A binder for this MarR family EPS-associated transcriptional regulator from Burkholderiales faced a mixed chemical problem. The site spread across helices, strands and loops, with aromatic and aliphatic side chains lying among charged groups and backbone atoms. Covering the greasy parts meant coming close to polar ones, which are costly to bury without a partner.

The target sequence: MHRDETDLQVLRQLFATPDDSQRALAARLGISVGKLNYCLQALIAKGWVKVNNFRHSNNKLAYTYLLTTRGMHAKFSLTRSFIERKEEEFEALQIEIRDLKRELEAAGIGRDSPPFDESIETSTGRFFRNTEEPTSHADDHLSLLGKA

The starting design, a 70-residue minibinder: MVIMFVHYVGIFASYLLAGDYERAEFWLDITEEVVDDMAEDAGDDDEEMKRLIRLLRRTLSGLREIHRRQ

A model of the two together, with the target as the first chain:
């Protein structure tokens, strides 16, 4: 799981900017150059990445890491899997948010009308619903402001 | 793969326009490898892509010659 995400991000960056140095690539991925090199060797062993050389006119030898056709297929497969996992996480988050909103409504926290003074929401990290007026058994947090 | 072909042609063009003909040639060689791999793997012998590669290589050679004379 964690490895598949790293593999995907390396493949994505190699394809997008194949001329970048390993240092630049590692910096964009937020990993060490040593960890990047380990990942690259593993991807080469899988046949997803290959090394191409060219000789510069000043006799420097340069290396470029390129996706193979198998590497492009792997990139698409990993992308699909990543999307599926993120969609599942999004759905779970939606359910959690829905449940939390129901808990607030059941507790009577919030407002029947929005006299909520938006100028004071600096102390609240709450979503739109946390400013609702309470029911008859619960206090509206705006009532504290009314007594000032 | 057409996505790889298009992307690498773009890199070739960038180096060509910058006058870096050594790197342009390198990326054209890589692009040609992609076309050859497509023909072997999928049985997709894309003569249009091969024709485009030949045209691009002639363009590169022509620009090198013009630049050398200036």
């Amino acid at each position: 799981m964690h490895r598949d995400e790293t593999d995907l991000q390396v493949l994505r960056q190699l394809f997008a900017t194949p001329d970048d140095s390993q240092r630049a690539l590692a910096a964009r991925l937020g990993i060490s150059v040593g960890k990047l090199n380990y990942c690259l060797q593993a991807l080469i062993a899988k046949g997803w990445v290959k090394v191409n050389n060219f000789r510069h006119s000043n006799n420097k030898l340069a290396y470029t890491y390129l996706l193979t056709t198998r590497g492009m297929h792997a990139k698409f497969s990993l992308t699909r899997s990543f999307i599926e996992r993120k969609e599942e996480e999004f759905e779970a988050l939606q359910i959690e948010i829905r449940d939390l909103k129901r808990e607030l409504e059941a507790a009577g926290i919030g407002r029947d009308s929005p006299p909520f003074d938006e100028s004071i929401e600096t102390s609240t990290g709450r979503f739109f619903r946390n400013t609702e007026e309470p029911t008859s058994h619960a206090d509206d947090h705006l009532s504290l402001l009314g007594k000032a | 793969m057409v996505i790889m072909f298009v992307h690498y042609v773009g890199i070739f063009a960038s180096y060509l326009l910058a006058g870096d003909y050594e790197r342009a040639e390198f990326w054209l060689d890589i692009t040609e490898e992609v076309v050859d791999d497509m023909a072997e793997d999928a049985g997709d012998d894309d003569e249009e892509m091969k024709r485009l590669i030949r045209l691009l290589r002639r363009t590169l050679s022509g620009l090198r010659e013009i630049h050398r004379r200036q």

Every structure and binding effect here came from a prediction model, so each was a plausible guess and none a measurement.

Predicted affinity after p.Glu22Asp, in the binder's second helix, was essentially unchanged. Glu22 had hydrogen-bonded to the side chain and backbone of the target's Ser57. Aspartate, one carbon shorter, lost those bonds and rested against the target's Phe54, which suggested they were dispensable. The starting design remained the incumbent.

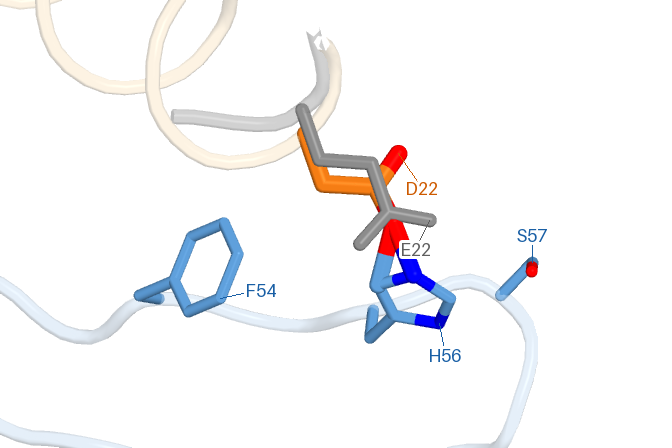
The p.Glu22Asp swap beside the target's Phe54, His56 and Ser57, with the old side chain gray, the new one orange and target residues blue. These views use one predicted model apiece and draw its polar contacts as dashes; the text counts only contacts that most of the models share.

The model marked p.Glu33Thr, further along that helix, as affinity-reducing. Glu33 had formed a salt bridge with Lys50 on a target strand. The short, uncharged threonine touched the target's Leu66 instead, and the binder shifted, gaining contacts around the target's Phe54 and His56 while losing others. The bridge may have helped hold this arrangement in place.

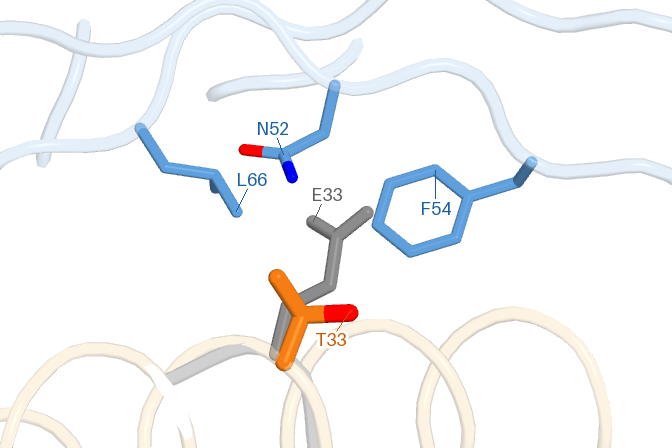
The p.Glu33Thr swap near the target's Asn52, Phe54 and Leu66, with the old binder laid onto the new pose.

Against the incumbent, a mutant combining p.Ile11Leu, p.Glu22Asp and p.Trp27Phe was predicted to bind more weakly. Leu11, in the first helix, kept its contact with the target's Pro18, and Asp22 again left Ser57. Trp27 had spanned the target's Pro18, Asp19, Thr64 and Leu66, whereas phenylalanine reached only Pro18. That made Phe27 a suspect, though it was not tested alone.

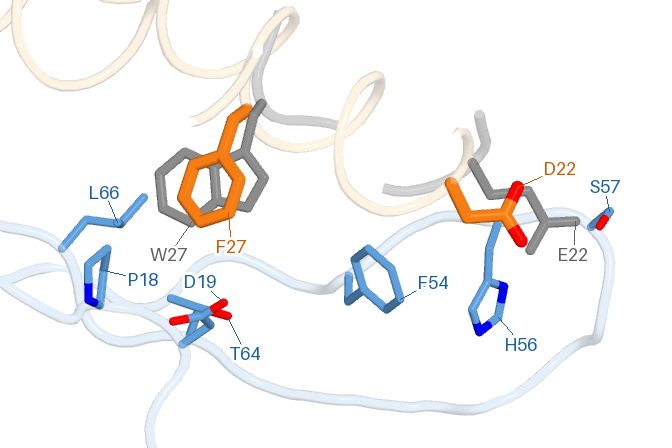
The p.Glu22Asp and p.Trp27Phe swaps with the target's Pro18, Asp19, Phe54, Ser57, Thr64 and Leu66.

Computed binding for p.Ile11Leu by itself was about the same as the incumbent's. Both isomers lay against Pro18 in a target loop, and the proline ring seemed content with either shape of hydrocarbon. The swap was not kept.

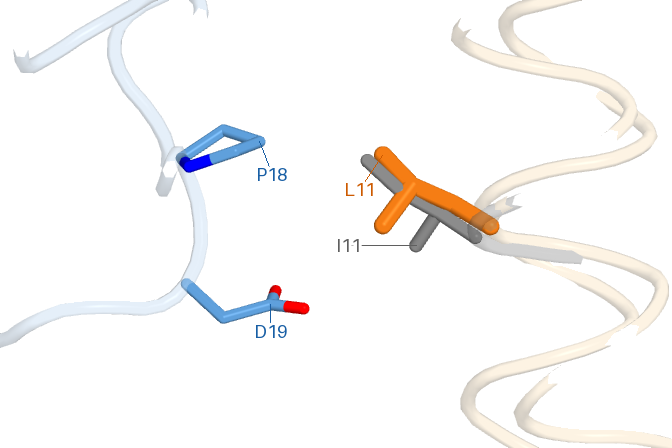
The p.Ile11Leu swap beside the target's Pro18 and Asp19.

Modelled affinity fell after p.Ile11Val, p.Tyr15Phe and p.Asp37Glu. The smaller valine only grazed the target's Pro18. Without its hydroxyl, binder residue 15 could no longer hydrogen-bond to the target's Asp19, although the binder's Arg23 gained a salt bridge there. Residue 37 stayed at the fringe of the target's Thr69. Either first-helix loss could have contributed.

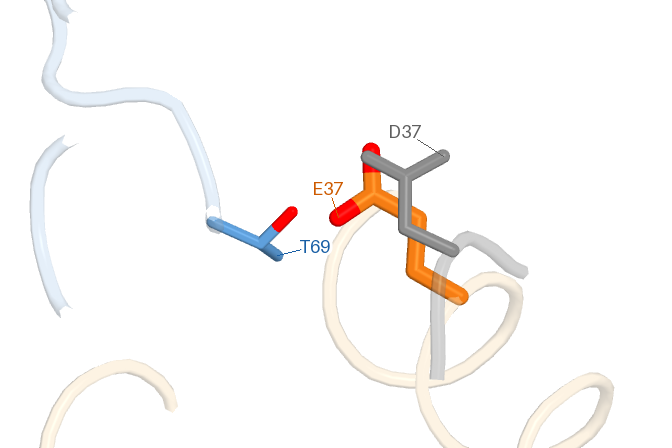
The p.Asp37Glu swap near the target's Thr69.

The prediction labelled p.Glu33Leu strongly affinity-reducing. Leucine offered no charge to pair with the target's Lys50, and the model could no longer place the binder reliably. As with threonine, removing this carboxylate with no other swap was costly.

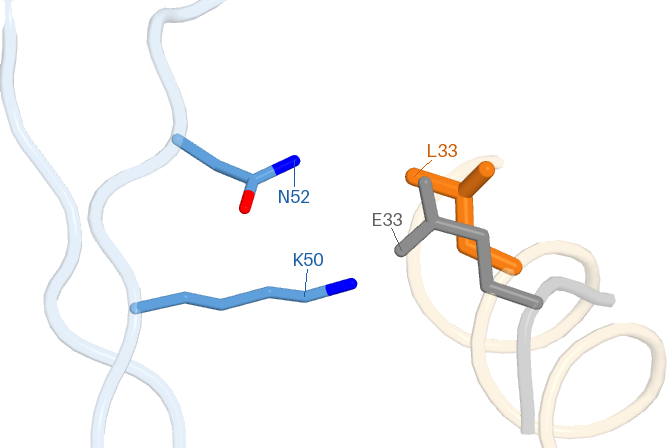
The p.Glu33Leu swap with the target's Lys50 and Asn52.

Compared with the incumbent, p.Met4Leu, p.Tyr8Arg and p.Glu22Asp together gave far weaker predicted binding. No trustworthy arrangement emerged. The binder's Met4 and Tyr8 had both leaned on the target's Phe15, with Met4 also reaching Met72. Since Asp22 had been tolerated alone, branching or added charge at this greasy patch was the likelier trouble.

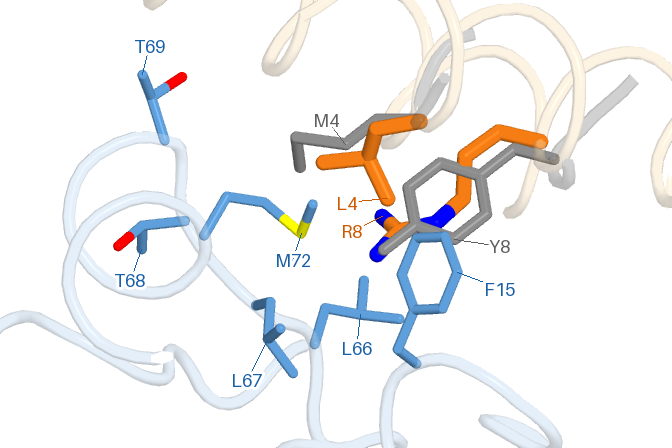
The p.Met4Leu and p.Tyr8Arg swaps with the target's Phe15, Leu66, Leu67 and Met72.

For p.Trp27Thr, p.Ile30Trp and p.Glu33Tyr, computed binding was roughly unaltered. Thr27 hardly reached the target, and Tyr33 had no lasting partner. Trp30, however, covered the target's Lys50, Leu66, Leu67 and Thr68 and hydrogen-bonded to the Leu67 backbone, as did the binder's Tyr8. These gains may have offset the missing salt bridge and some lost packing on the target's Phe15. The incumbent stayed.

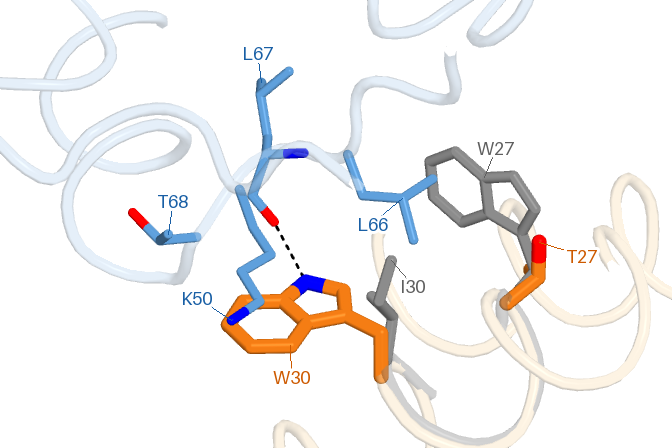
The p.Ile30Trp and p.Trp27Thr swaps with the target's Lys50, Leu66, Leu67 and Thr68, the old binder laid onto the new pose.

Expected affinity dropped after p.Ile3Leu, p.Glu22Gln and p.Phe26Met. Leu3 added a contact with the target's Met72, and Gln22 kept a hydrogen bond to Ser57. The binder's Phe26 had lain across the target's Asn52, Phe54 and Thr64, but methionine touched only Phe54. A flat ring plausibly covered these strands better, though the swaps were not separated.

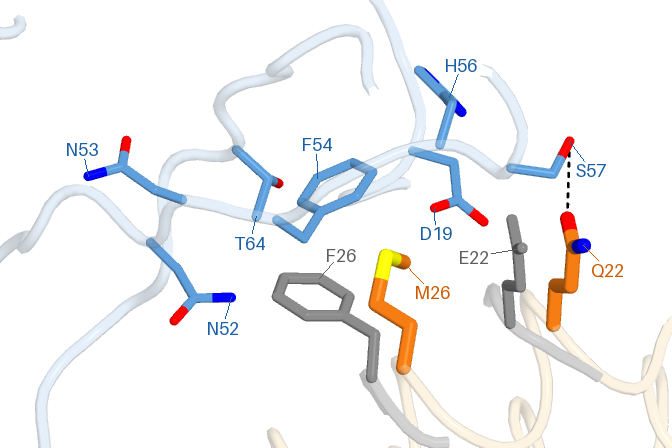
The p.Glu22Gln and p.Phe26Met swaps with the target's Asn52, Phe54, Ser57 and Thr64.

The model classed p.Glu22Asp, p.Ile30Val and p.Asp41Glu as jointly affinity-enhancing, and this mutant became the incumbent. Asp22 again settled on the target's Phe54, Val30 kept the contact with Leu66, and the longer Glu41 brushed His73 as well as Thr69. Such modest changes did not clearly explain the gain.

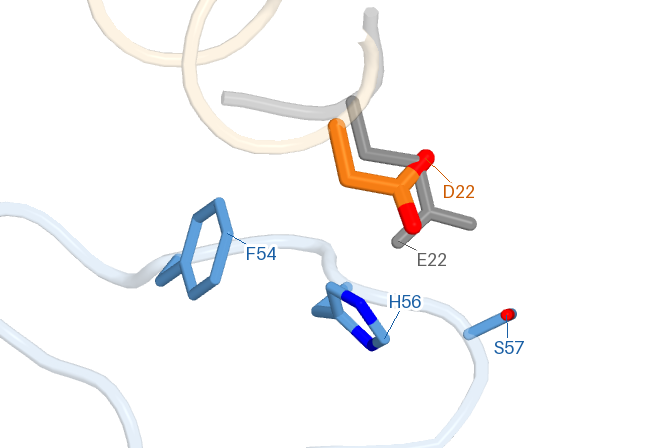
The p.Glu22Asp swap with the target's Phe54, His56 and Ser57.

Set against that incumbent, p.Leu17Arg, p.Asp45Pro and p.Leu52Ile gave stronger predicted binding, and all three were carried forward. They sat in the binder's first helix, a loop and the third helix, and none had a steady target contact before or after. A loop stiffened by proline might have helped the fold, but contacts offered no explanation.

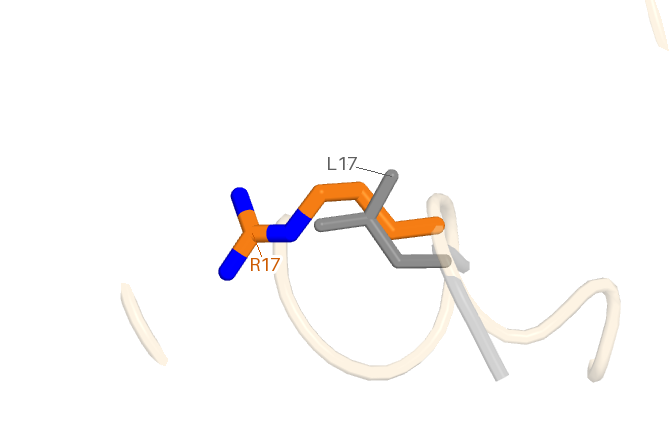
The p.Leu17Arg swap, with no target residue close enough to draw.

Computed binding for p.Met1Gln, p.Ile11Arg and p.Asp37Ser was much weaker. The binder's Met1 had nestled among the target's Thr69, Met72, His73 and Phe76, and polar glutamine kept only Thr69. Arg11 traded packing on the target's Pro18 for a hydrogen bond to the Ala16 backbone, while Ser37 bonded to Lys50. The binder shifted and lost its Tyr15 bond to the target's Asp19. New polar bonds apparently failed to repay the lost packing.

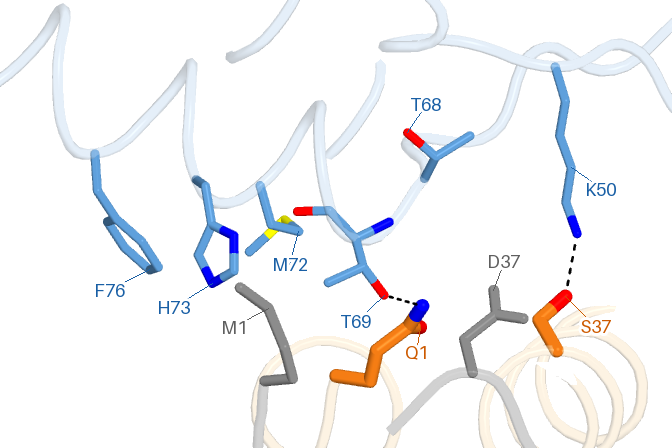
The p.Met1Gln and p.Asp37Ser swaps with the target's Lys50, Thr69, Met72, His73 and Phe76.

Predicted affinity improved after p.Trp27Val alone, making it the new incumbent. Valine kept only the target's Leu66 from tryptophan's four partners. Meanwhile the binder's Met4 reached the target's Thr68, and its Tyr8 packed on Leu66 and hydrogen-bonded to the Leu67 backbone. Those Tyr8 contacts had also appeared with Thr27, but not with Phe27, so a small residue here probably let the first helix settle against that strand.

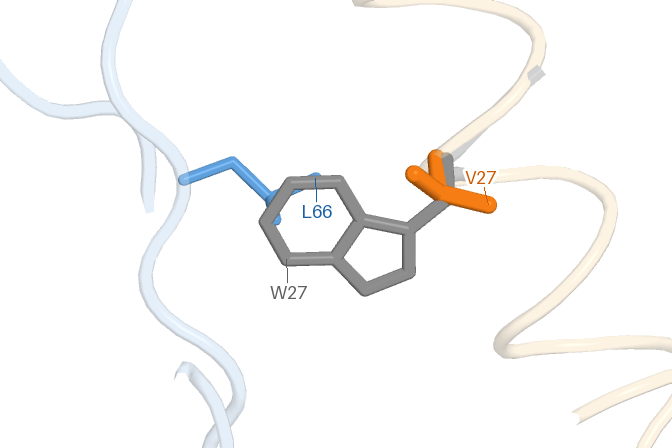
The p.Trp27Val swap beside the target's Leu66, with the old binder laid onto the new pose.

The computed verdict on p.Met4Thr, p.Asp22Tyr and p.Phe26Gln was sharply affinity-reducing. The model found no convincing complex. By then Met4 had reached the target's Phe15, Leu67, Thr68, Thr69 and Met72, while Phe26 covered Lys50, Val51, Asn52, Phe54, Thr64 and Leu66. Polar replacements probably served both patches poorly, though the bulkier Tyr22 could have shared the blame.

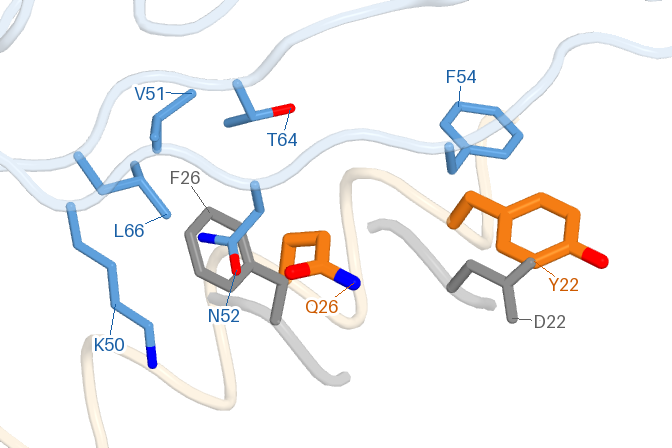
The p.Phe26Gln and p.Asp22Tyr swaps with the target's Lys50, Val51, Asn52, Phe54, Thr64 and Leu66.

Relative to the incumbent, p.Met4Trp, p.Phe26Ile and p.Val34Tyr were predicted to bind far more weakly. Again the binder's placement was uncertain. Positions 4 and 26 stayed hydrophobic, hinting that shape mattered too: tryptophan is bulkier than methionine, and isoleucine lacks a flat face. Val34 had only skimmed the target's Thr69, and the effect of enlarging it could not be separated.

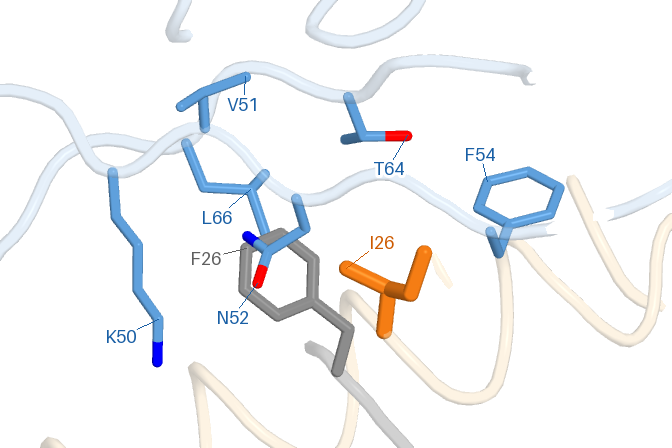
The p.Phe26Ile swap with the target's Lys50, Val51, Asn52, Phe54, Thr64 and Leu66.

Computed for p.His7Phe, p.Asp22Ile and p.Glu41Ser was a large loss of binding. Phe7 touched the target's Phe15 and Ala16 but could not reproduce histidine's hydrogen bond to the Phe15 backbone. Ser41 lost glutamate's bond to the target's His73. Ile22 still met the target's Phe54, but the binder's Phe26 no longer did. Any of these losses could have mattered.

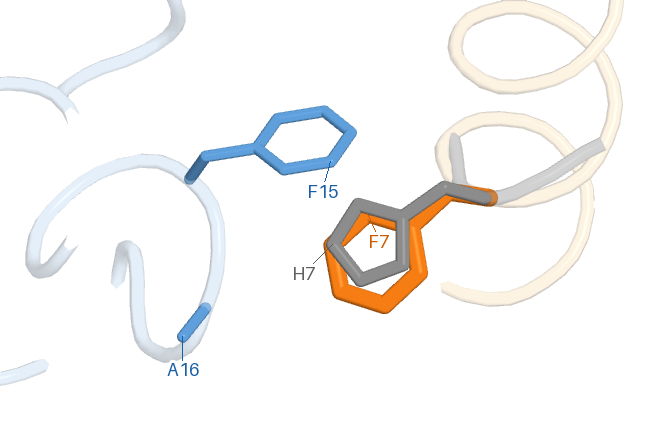
The p.His7Phe swap beside the target's Phe15 and Ala16.

The best design overall was the p.Trp27Val mutant, which also carried p.Leu17Arg, p.Glu22Asp, p.Ile30Val, p.Asp41Glu, p.Asp45Pro and p.Leu52Ile. Its predicted binding was far better than the starting design's, and its interface was modelled with confidence.

Its sequence: MVIMFVHYVGIFASYLRAGDYDRAEFVLDVTEEVVDDMAEEAGDPDEEMKRIIRLLRRTLSGLREIHRRQ

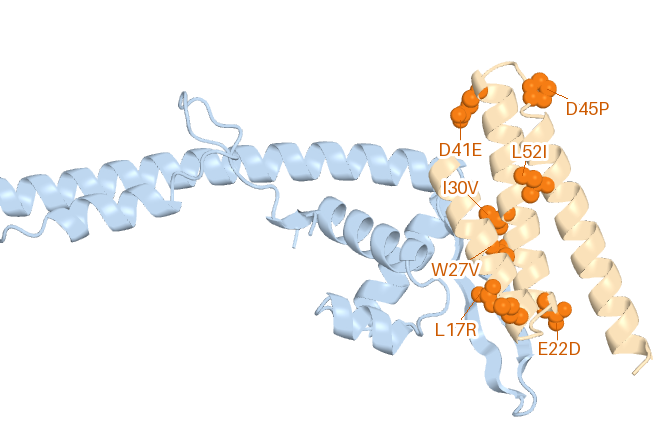
The final complex, with the target pale blue, the binder pale orange and side chains differing from the start as orange spheres.

The predictions favored two hydrophobic anchors. One was the binder's flexible Met1 and Met4, with aromatic Tyr8, around the target's Phe15 and Met72. The other was the flat ring of the binder's Phe26 across the target's strands. Small valines at binder positions 27 and 30 suited the target's Leu66, and isoleucine or leucine at 11 suited Pro18.

Around these, the favored design paired its His7 and Tyr8 with the target's backbone, Tyr15 and Arg23 with the target's Asp19, Glu33 with Lys50, Asp37 with Thr69 and Glu41 with His73. The predictions argued against a bulky ring at 27 and against removing the charge at 33 without compensating contacts. On the less certain evidence of combined swaps, they also disfavored replacing Met4 or Phe26, putting polar residues at 1 or 11, and stripping the hydrogen-bonding groups from His7 or Tyr15.